# Residue replacements in a nanobody against single-stranded DNA-binding protein

The target was single-stranded DNA-binding protein from Pseudomonadota.

Target sequence: MLKVSIIDGHHQPQSRNTQKGVRYFQNAYVDLGGAYPQHIELPIKAPSEAHPIGDYNVSISSFQVGRYKNLELNPFELSLDPASKAKAQ

Starting nanobody (VHH), numbered sequentially: QVQLVESGGGLVQAGGSLRLSCAASGSDSPMSNMGWYRQAPGKQRELVAAININGNTAYADSVKGRFTISRGNAKNTVYLQMNSLSVEDTAVYYCAAIEMNILGLVTPEEYYDYWGQGTQVTVSS

Co-folded model of the target and the binder:
């Protein structure tokens, strides 16, 4: 499973002005099996949609079978499941 | 604001080659994903090739083996080497980019932040 972490001190919603308007994101860190996590900018639809601090798994629902019968991920439509139910509550 | 400027378009005979360049300016950070799209008259714009910040690439089936996308050392320039051109490759070619370091290889067209003005490629038979 792809683990994504939202880390205290780095979790605040961010914004960037673009040609298509304002984009919102959170800094997040993904474990790809290497020596240390990789930084990503996780798209969110609004500051109110920011994920709480914690560890998450990328939901299976975030994947789809593409036109070549391959598994595809849309990075703008990610669904994250909390890794610990105690943190989610 | 970020501006994308394409260059290298022109007229070429079938079987010939062209190299397109796209430079992003006005950003303090490298573009994460960059790509080339093309639009022939009366047709929908279509993906040609894409490259992410790690150098991973994707190509449309119609150009595999003939076109090569690559990035410059500063990662704010992208190139498209087009070999074995045919009249079917005639189109306006657009560069597209996103600053956001997203999880993924290919950015859906609607999520690119910046687009260039386009450069015409015309292949004569």
């Amino acid at each position: 499973m792809l683990k994504v972490s939202i880390i205290d001190g780095h979790h605040q919603p961010q914004s960037r002005n673009t040609q298509k308007g304002v984009r919102y994101f959170q800094n997040a860190y993904v474990d790809l099996g290497g020596a240390y996590p990789q930084h990503i900018e996780l798209p969110i639809k609004a500051p109110s949609e920011a994920h709480p601090i914690g560890d998450y798994n990328v939901s299976i629902s975030s994947f789809q079978v593409g036109r070549y019968k391959n598994l595809e991920l849309n990075p703008f439509e990610l669904s994250l499941d909390p890794a610990s139910k105690a943190k989610a509550q | 604001q970020v501006q994308l400027v394409e260059s290298g378009g022109g007229l070429v005979q079938a079987g010939g080659s062209l190299r397109l360049s796209c430079a992003a300016s006005g950003s303090d950070s490298p573009m994460s994903n960059m790509g080339w799209y093309r639009q022939a008259p009366g047709k929908q714009r279509e993906l040609v090739a894409a490259i992410n910040i790690n150098g991973n690439t994707a190509y449309a089936d119609s150009v595999k083996g003939r076109f090569t996308i690559s990035r410059g050392n500063a990662k704010n320039t992208v190139y498209l080497q087009m070999n074995s051109l045919s009249v079917e490759d005639t189109a306006v070619y657009y560069c597209a980019a996103i600053e956001m370091n997203i999880l993924g290889l290919v950015t859906p067209e609607e999520y690119y932040d910046y687009w260039g003005q386009g450069t015409q490629v015309t292949v004569s038979s």

Nothing here was measured in a lab; the structures and binding effects were all computed predictions.

## Y to N at position 111

The binder's Y111, in CDR3, rested against target F76 and hydrogen-bonded to target E77 and, through its backbone, R23. There was reason to expect that asparagine made binding neither stronger nor weaker. N111 lost the E77 bond but kept the other contacts, suggesting that this bond contributed little. The parent sequence, meaning the best design so far, kept Y111.

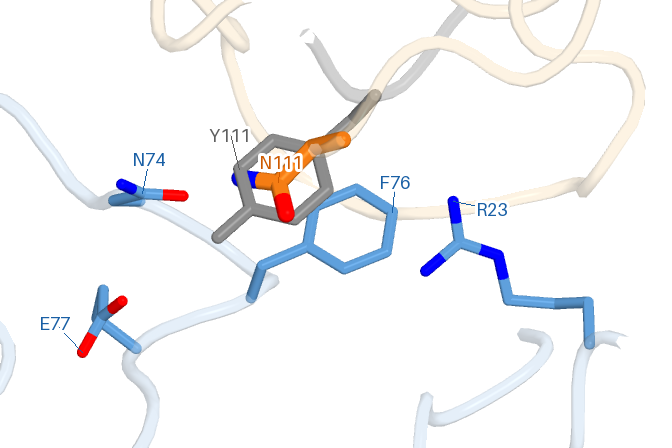
Y to N at position 111 near target R23, N74, F76 and E77, with the old side chain gray, the new one orange and target residues blue. Throughout, dashed lines are the polar contacts of just the one model drawn; the description keeps to bonds found in a majority of the models.

## I to L at position 98, E to D at position 109

Binder I98 leaned on target F76, while E109 only grazed target K20. This candidate was predicted to bind about as avidly as the parent sequence, which stayed unchanged. Both conservative replacements kept their contacts, and the loss of a contact between binder D61 and target Y68 apparently cost little.

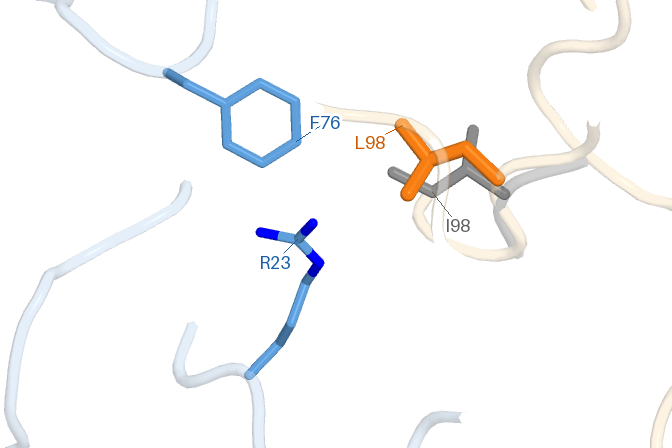
I to L at position 98, with target R23 and F76.

## D to Q at position 113

Binder D113 lay against target T18 and R23, forming a salt bridge with the latter. Glutamine was predicted to reduce affinity and was not kept. The candidate could not be placed reliably on the target, but removing the negative charge facing an arginine was a plausible cause.

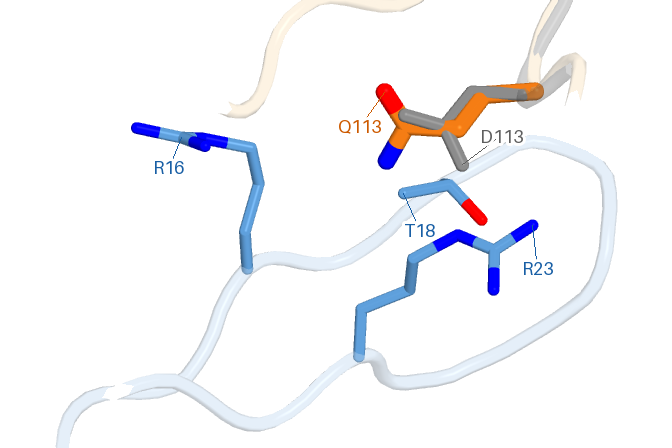
D to Q at position 113, overlaid on the parent's pose, with target R16, T18 and R23.

## N to G at position 101, I to V at position 102

Binder N101 hydrogen-bonded to the backbone of target H39 and paired its own backbone with target E41. Beside it, I102 touched target P43, P75 and F76. The candidate was a drop, with weaker predicted binding. No dependable binding geometry emerged. Glycine may have loosened the strand-like pairing, though this candidate alone could not separate the replacements.

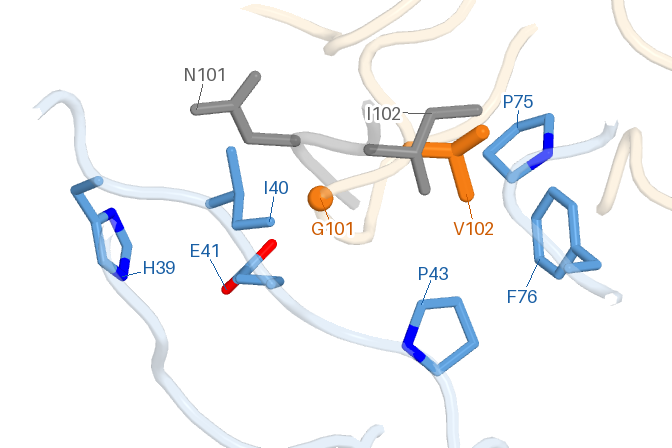
N to G at position 101 and I to V at position 102, overlaid on the parent's pose, with target H39, I40, E41, P43, P75 and F76.

## D to T at position 113

Threonine took the place of binder D113, the salt-bridge partner of target R23. There was reason to expect weaker binding, so aspartate stayed. The new contacts were uncertain. Since threonine is close to aspartate in size, missing charge seemed a likelier explanation than length.

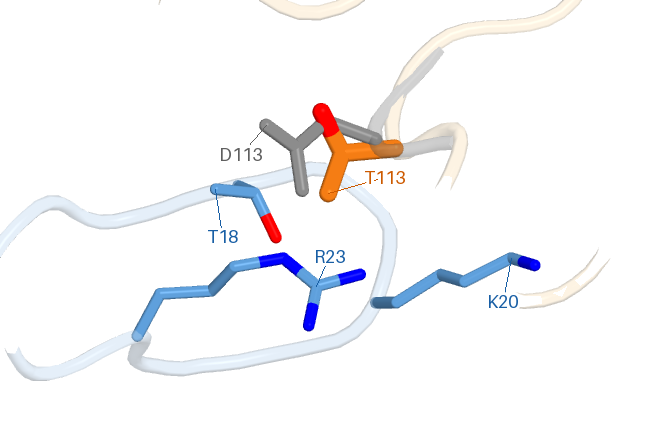
D to T at position 113, overlaid on the parent's pose, with target T18, K20 and R23.

## Y to F at position 111, D to S at position 113

These replacements removed the binder hydroxyl that reached target E77 and the carboxylate that met target R23. The candidate was expected to bind less avidly than the parent sequence and was set aside. Its placement was unresolved, but earlier results pointed toward position 113, since losing the E77 bond had been tolerated.

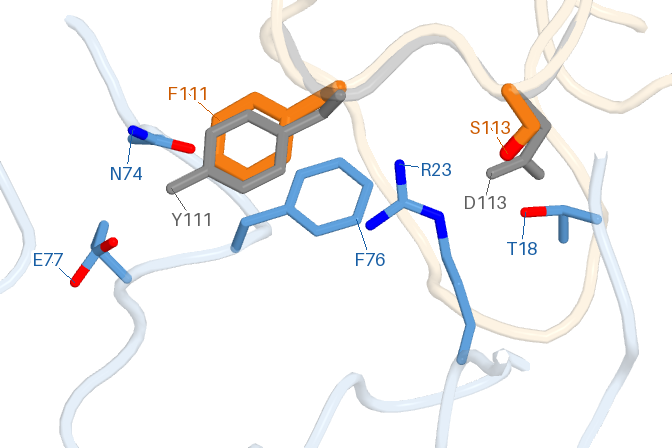
Y to F at position 111 and D to S at position 113, overlaid on the parent's pose, with target T18, R23, N74, F76 and E77.

## I to V at position 102

Binder I102, nestled against target P43, P75 and F76, was now shortened on its own. Valine was predicted to enhance affinity and entered the parent sequence.

V102 touched the same residues, while binder D61 left target Y68, so the contacts did not explain the gain. Perhaps the smaller branched side chain fitted this nonpolar patch more comfortably. The result also implicated glycine at position 101 in the earlier paired loss.

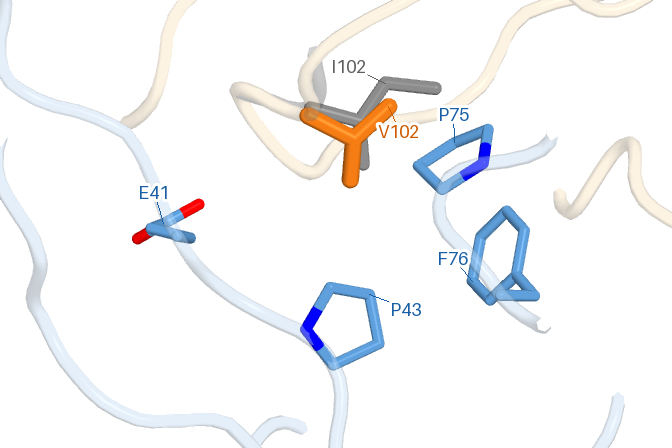
I to V at position 102, with target E41, P43, P75 and F76.

## P to V at position 30, P to G at position 108

Neither binder proline, P30 in CDR1 or P108 in CDR3, touched the target consistently. This candidate was a keeper, with better predicted binding, and both replacements were carried forward.

The new residues made no lasting contact either, but others shifted. Binder N54 gained a hydrogen bond to target Q38, the E99 backbone bonded to target R16, and M100 traded target P43 for F76. Binder Y112 and Y114 lost their respective interactions with target K20 and T18. Proline restricts the backbone, so removing one or both may have let the loops settle differently.

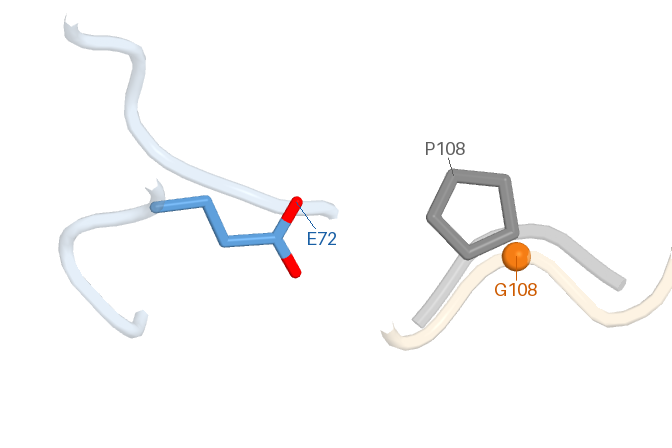
P to G at position 108, with target E72.

## Y to K at position 112

Binder Y112 now only brushed target K20. There was reason to expect that lysine made binding much weaker, and it was rejected. No trustworthy complex was available to explain this. A positive charge near K20 might have been repelled, or the tyrosine might have supported the loop.

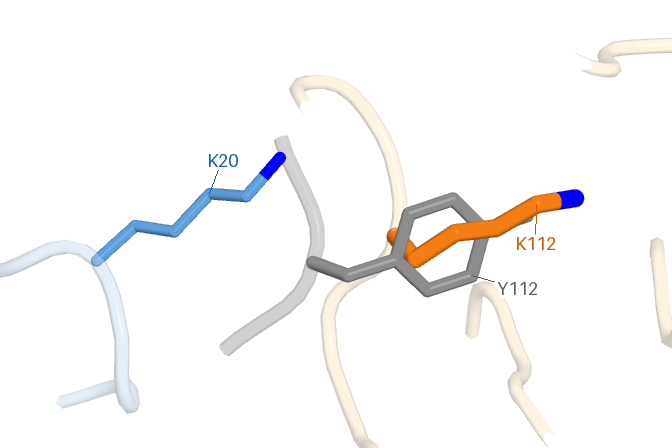
Y to K at position 112, with target K20.

## E to Q at position 99

Binder E99 lay against target R16 and bonded to it through the backbone. With glutamine, the binder was expected to bind far less avidly, so E99 stayed. Q99 still touched R16, but the backbone bond disappeared, as did bonds from binder S29 to R16 and binder N54 to target Q38. Charge probably mattered, because glutamine has nearly the same shape and E99 had formed a salt bridge with R16 in the starting design.

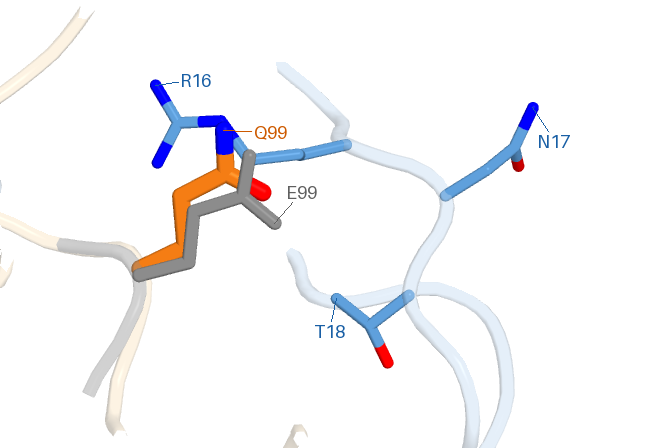
E to Q at position 99, with target R16, N17 and T18.

## N to T at position 52, N to Q at position 54, Y to N at position 59

In the binder's CDR2, N52 had no stable target partner, N54 bonded to target Q38, and Y59 skimmed target Y68. Together, the replacements were predicted to enhance affinity, and this candidate became the parent sequence.

Q54 rested on target L32, while T52 and N59 remained largely uninvolved. In CDR3, L105 gained a backbone-to-backbone bond with target L73, and V106 met target N74. Better seating of that loop may have helped, though no single replacement could be credited.

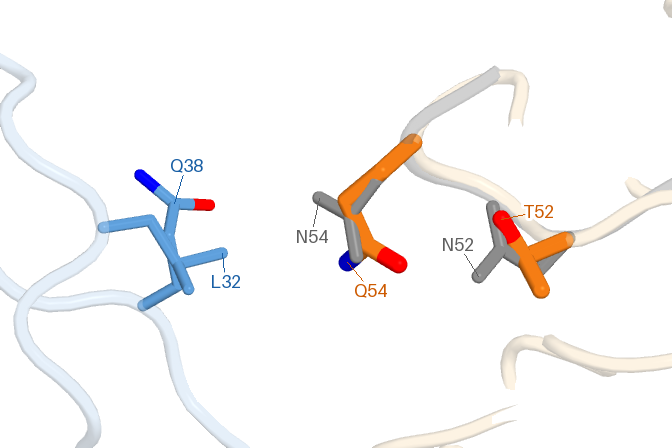
N to Q at position 54 and N to T at position 52, with target L32 and Q38.

## S to N at position 32, Q to N at position 54, N to L at position 101

Binder S32 had no regular contact, Q54 touched target L32, and N101 bonded to target H39 and E41. The candidate was a drop, with much worse predicted binding. L101 kept the E41 backbone pairing and lay along target H39 to E41, but its side chain could not hydrogen-bond. Binder N32 and N54 had no steady contact, and L105 lost its bond to target L73. The added nonpolar contact apparently did not make up for these losses.

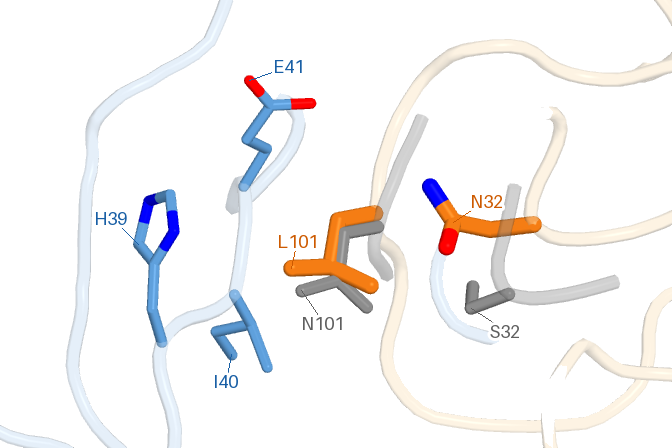
N to L at position 101 and S to N at position 32, with target H39, I40 and E41.

## G to F at position 104, Y to N at position 114

Binder G104 lightly touched target L73 and P75, and Y114 rested on target Q19. There was reason to expect much weaker binding, and neither replacement was kept. N114 retained Q19 and F104 reached target L2 and L73, but binder L103 and L105 lost their hold on L73. The bulky ring may have displaced its neighbors, although it was never tested alone.

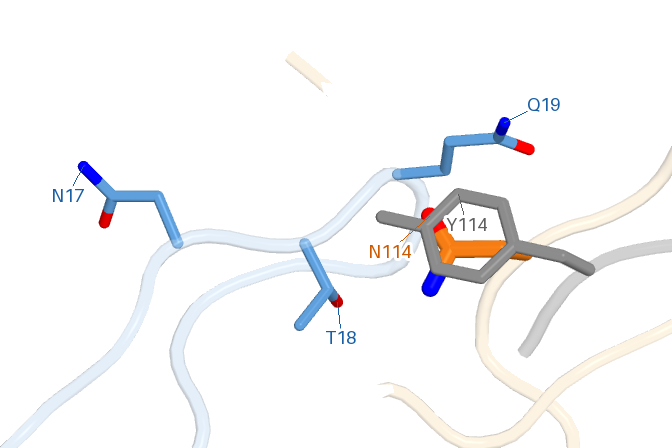
Y to N at position 114, with target N17, T18 and Q19.

## L to M at position 103, L to V at position 105, Y to N at position 111

Binder L103 sat among target V30, I40 and L73, and L105 paired with the L73 backbone. Binder Y111 contacted target R23, N74 and F76. This candidate was expected to bind far less avidly and was discarded.

M103 additionally reached target V58, but V105 lost the backbone pairing and N111 lost the hydrogen bond to N74. Those bonds may have outweighed the deeper reach. Asparagine at 111 had been tolerated earlier, but in a parent without the N74 bond.

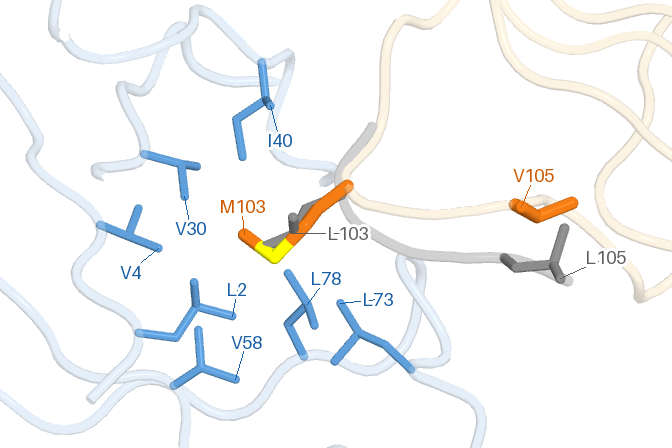
L to M at position 103 and L to V at position 105, with target residues including V30, I40, V58 and L73.

## M to T at position 100

Binder M100 stretched across target R23, F25 and E41. Threonine was predicted to reduce affinity sharply, so methionine remained. The modelled complex was too uncertain to read, but a short, polar side chain probably could not cover the same aromatic ring and side-chain stems.

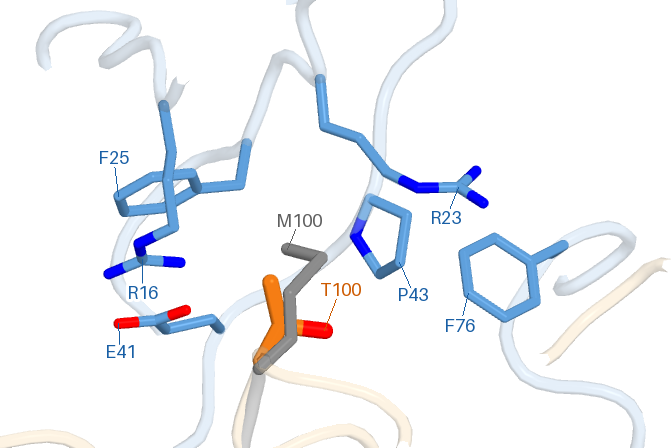
M to T at position 100, with target R16, R23, F25, E41, P43 and F76.

## N to M at position 101, D to E at position 113

Binder N101 bonded to target H39 and E41, while D113 touched target T18 and paired with target R23. This was a drop, with far worse predicted binding. E113 preserved both contacts, including the salt bridge. M101 kept the E41 bonds but lost H39, and binder S29 and E99 lost their bonds to target R16. The resemblance to the leucine candidate suggested trouble at position 101, without clearing the longer acid.

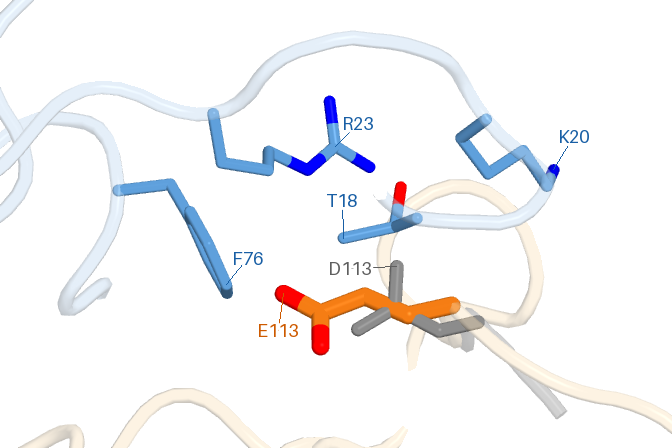
D to E at position 113, with target T18, K20, R23 and F76.

## G to T at position 104, T to P at position 107

Binder G104 sat at the fringe of target L73 and P75, and T107 leaned on target Y68. There was reason to expect much weaker binding, so the parent sequence stood. No reliable arrangement was found. Both replacements restrict backbone freedom and may have disfavored the loop's bound shape.

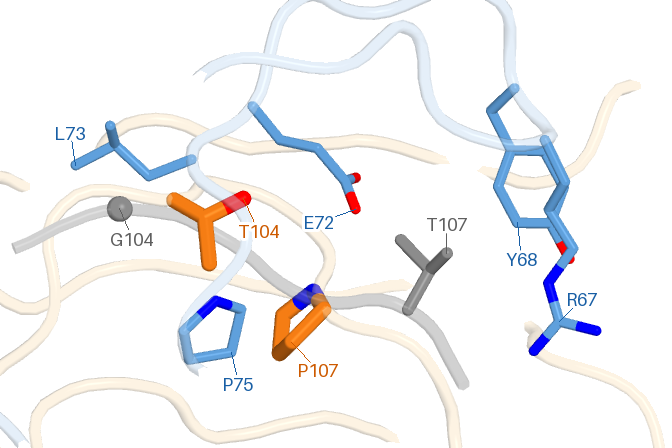
G to T at position 104 and T to P at position 107, with target R67, Y68, E72, L73 and P75.

## N to Y at position 59, V to P at position 106, T to V at position 107

Binder N59 grazed target Y68, T107 rested on it, and V106 touched target N74 and P75. The candidate was expected to bind far less avidly and was not adopted. Y59 stayed peripheral, P106 shifted to target P75 and F76, and V107 left Y68, just brushing target E72. Hydrogen bonds to target R16 also vanished, suggesting a wider disturbance.

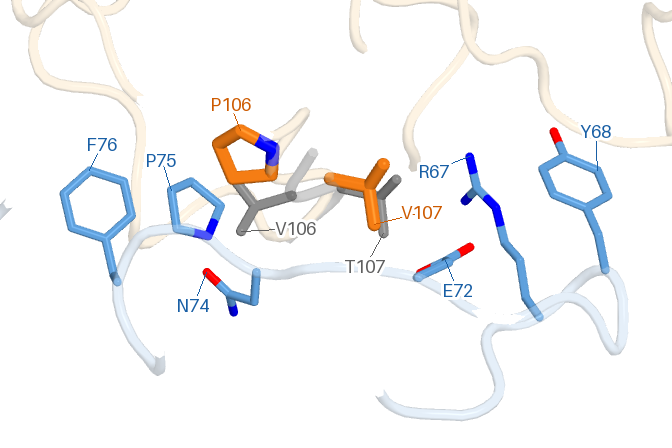
V to P at position 106 and T to V at position 107, with target R67, Y68, E72, N74, P75 and F76.

## V to Y at position 106

Binder V106 lay against target N74 and P75. Tyrosine was predicted to reduce affinity greatly, and valine stayed. Its contacts could not be assigned with confidence, but the ring may have been too large for this spot.

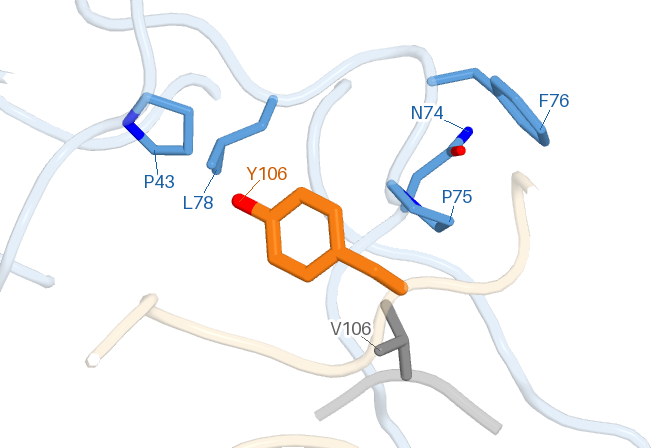
V to Y at position 106, with target P43, N74, P75, F76 and L78.

## The resulting design and the target's preferences

The best design was the parent sequence established by the CDR2 candidate. It carried P to V at position 30, N to T at position 52, N to Q at position 54, Y to N at position 59, I to V at position 102 and P to G at position 108. It was predicted to bind far better than the start, with moderate confidence in its interface.

Final sequence: QVQLVESGGGLVQAGGSLRLSCAASGSDSVMSNMGWYRQAPGKQRELVAAITIQGNTANADSVKGRFTISRGNAKNTVYLQMNSLSVEDTAVYYCAAIEMNVLGLVTGEEYYDYWGQGTQVTVSS

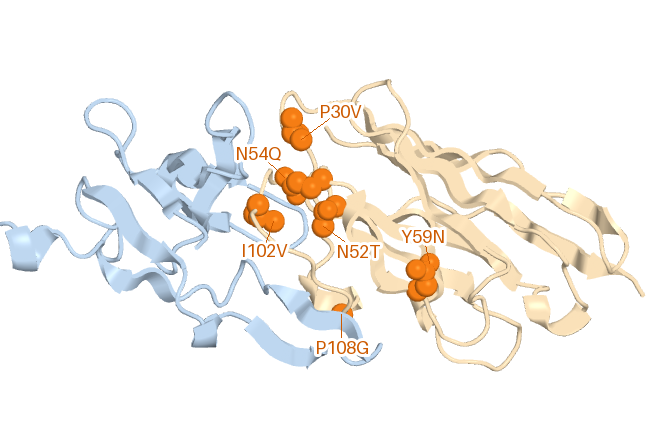
The final complex, with the target pale blue, the binder pale orange and side chains that differ from the start as orange spheres.

The predictions favored an interface carried by CDR3, with acidic E99 and D113 facing target R16 and R23. They favored a long nonpolar M100 against target F25, L103 among target V30, I40 and L73, and compact valines at 102 and 106 around target P75. Binder I98 and Y111 covered target F76 and tolerated some change early on. Hydrogen bonds tied binder N101 to target H39 and E41, and the binder's L105 backbone to target L73.

Predicted gains came from a small trim at position 102 and from grouped replacements outside this core. The predictions disfavored neutralizing either acid, threonine at 100, lysine at 112 and tyrosine at 106, as well as every tested combination that replaced N101, G104 or T107. Extra nonpolar contact did not compensate in candidates that lost the loop's hydrogen bonds to the target.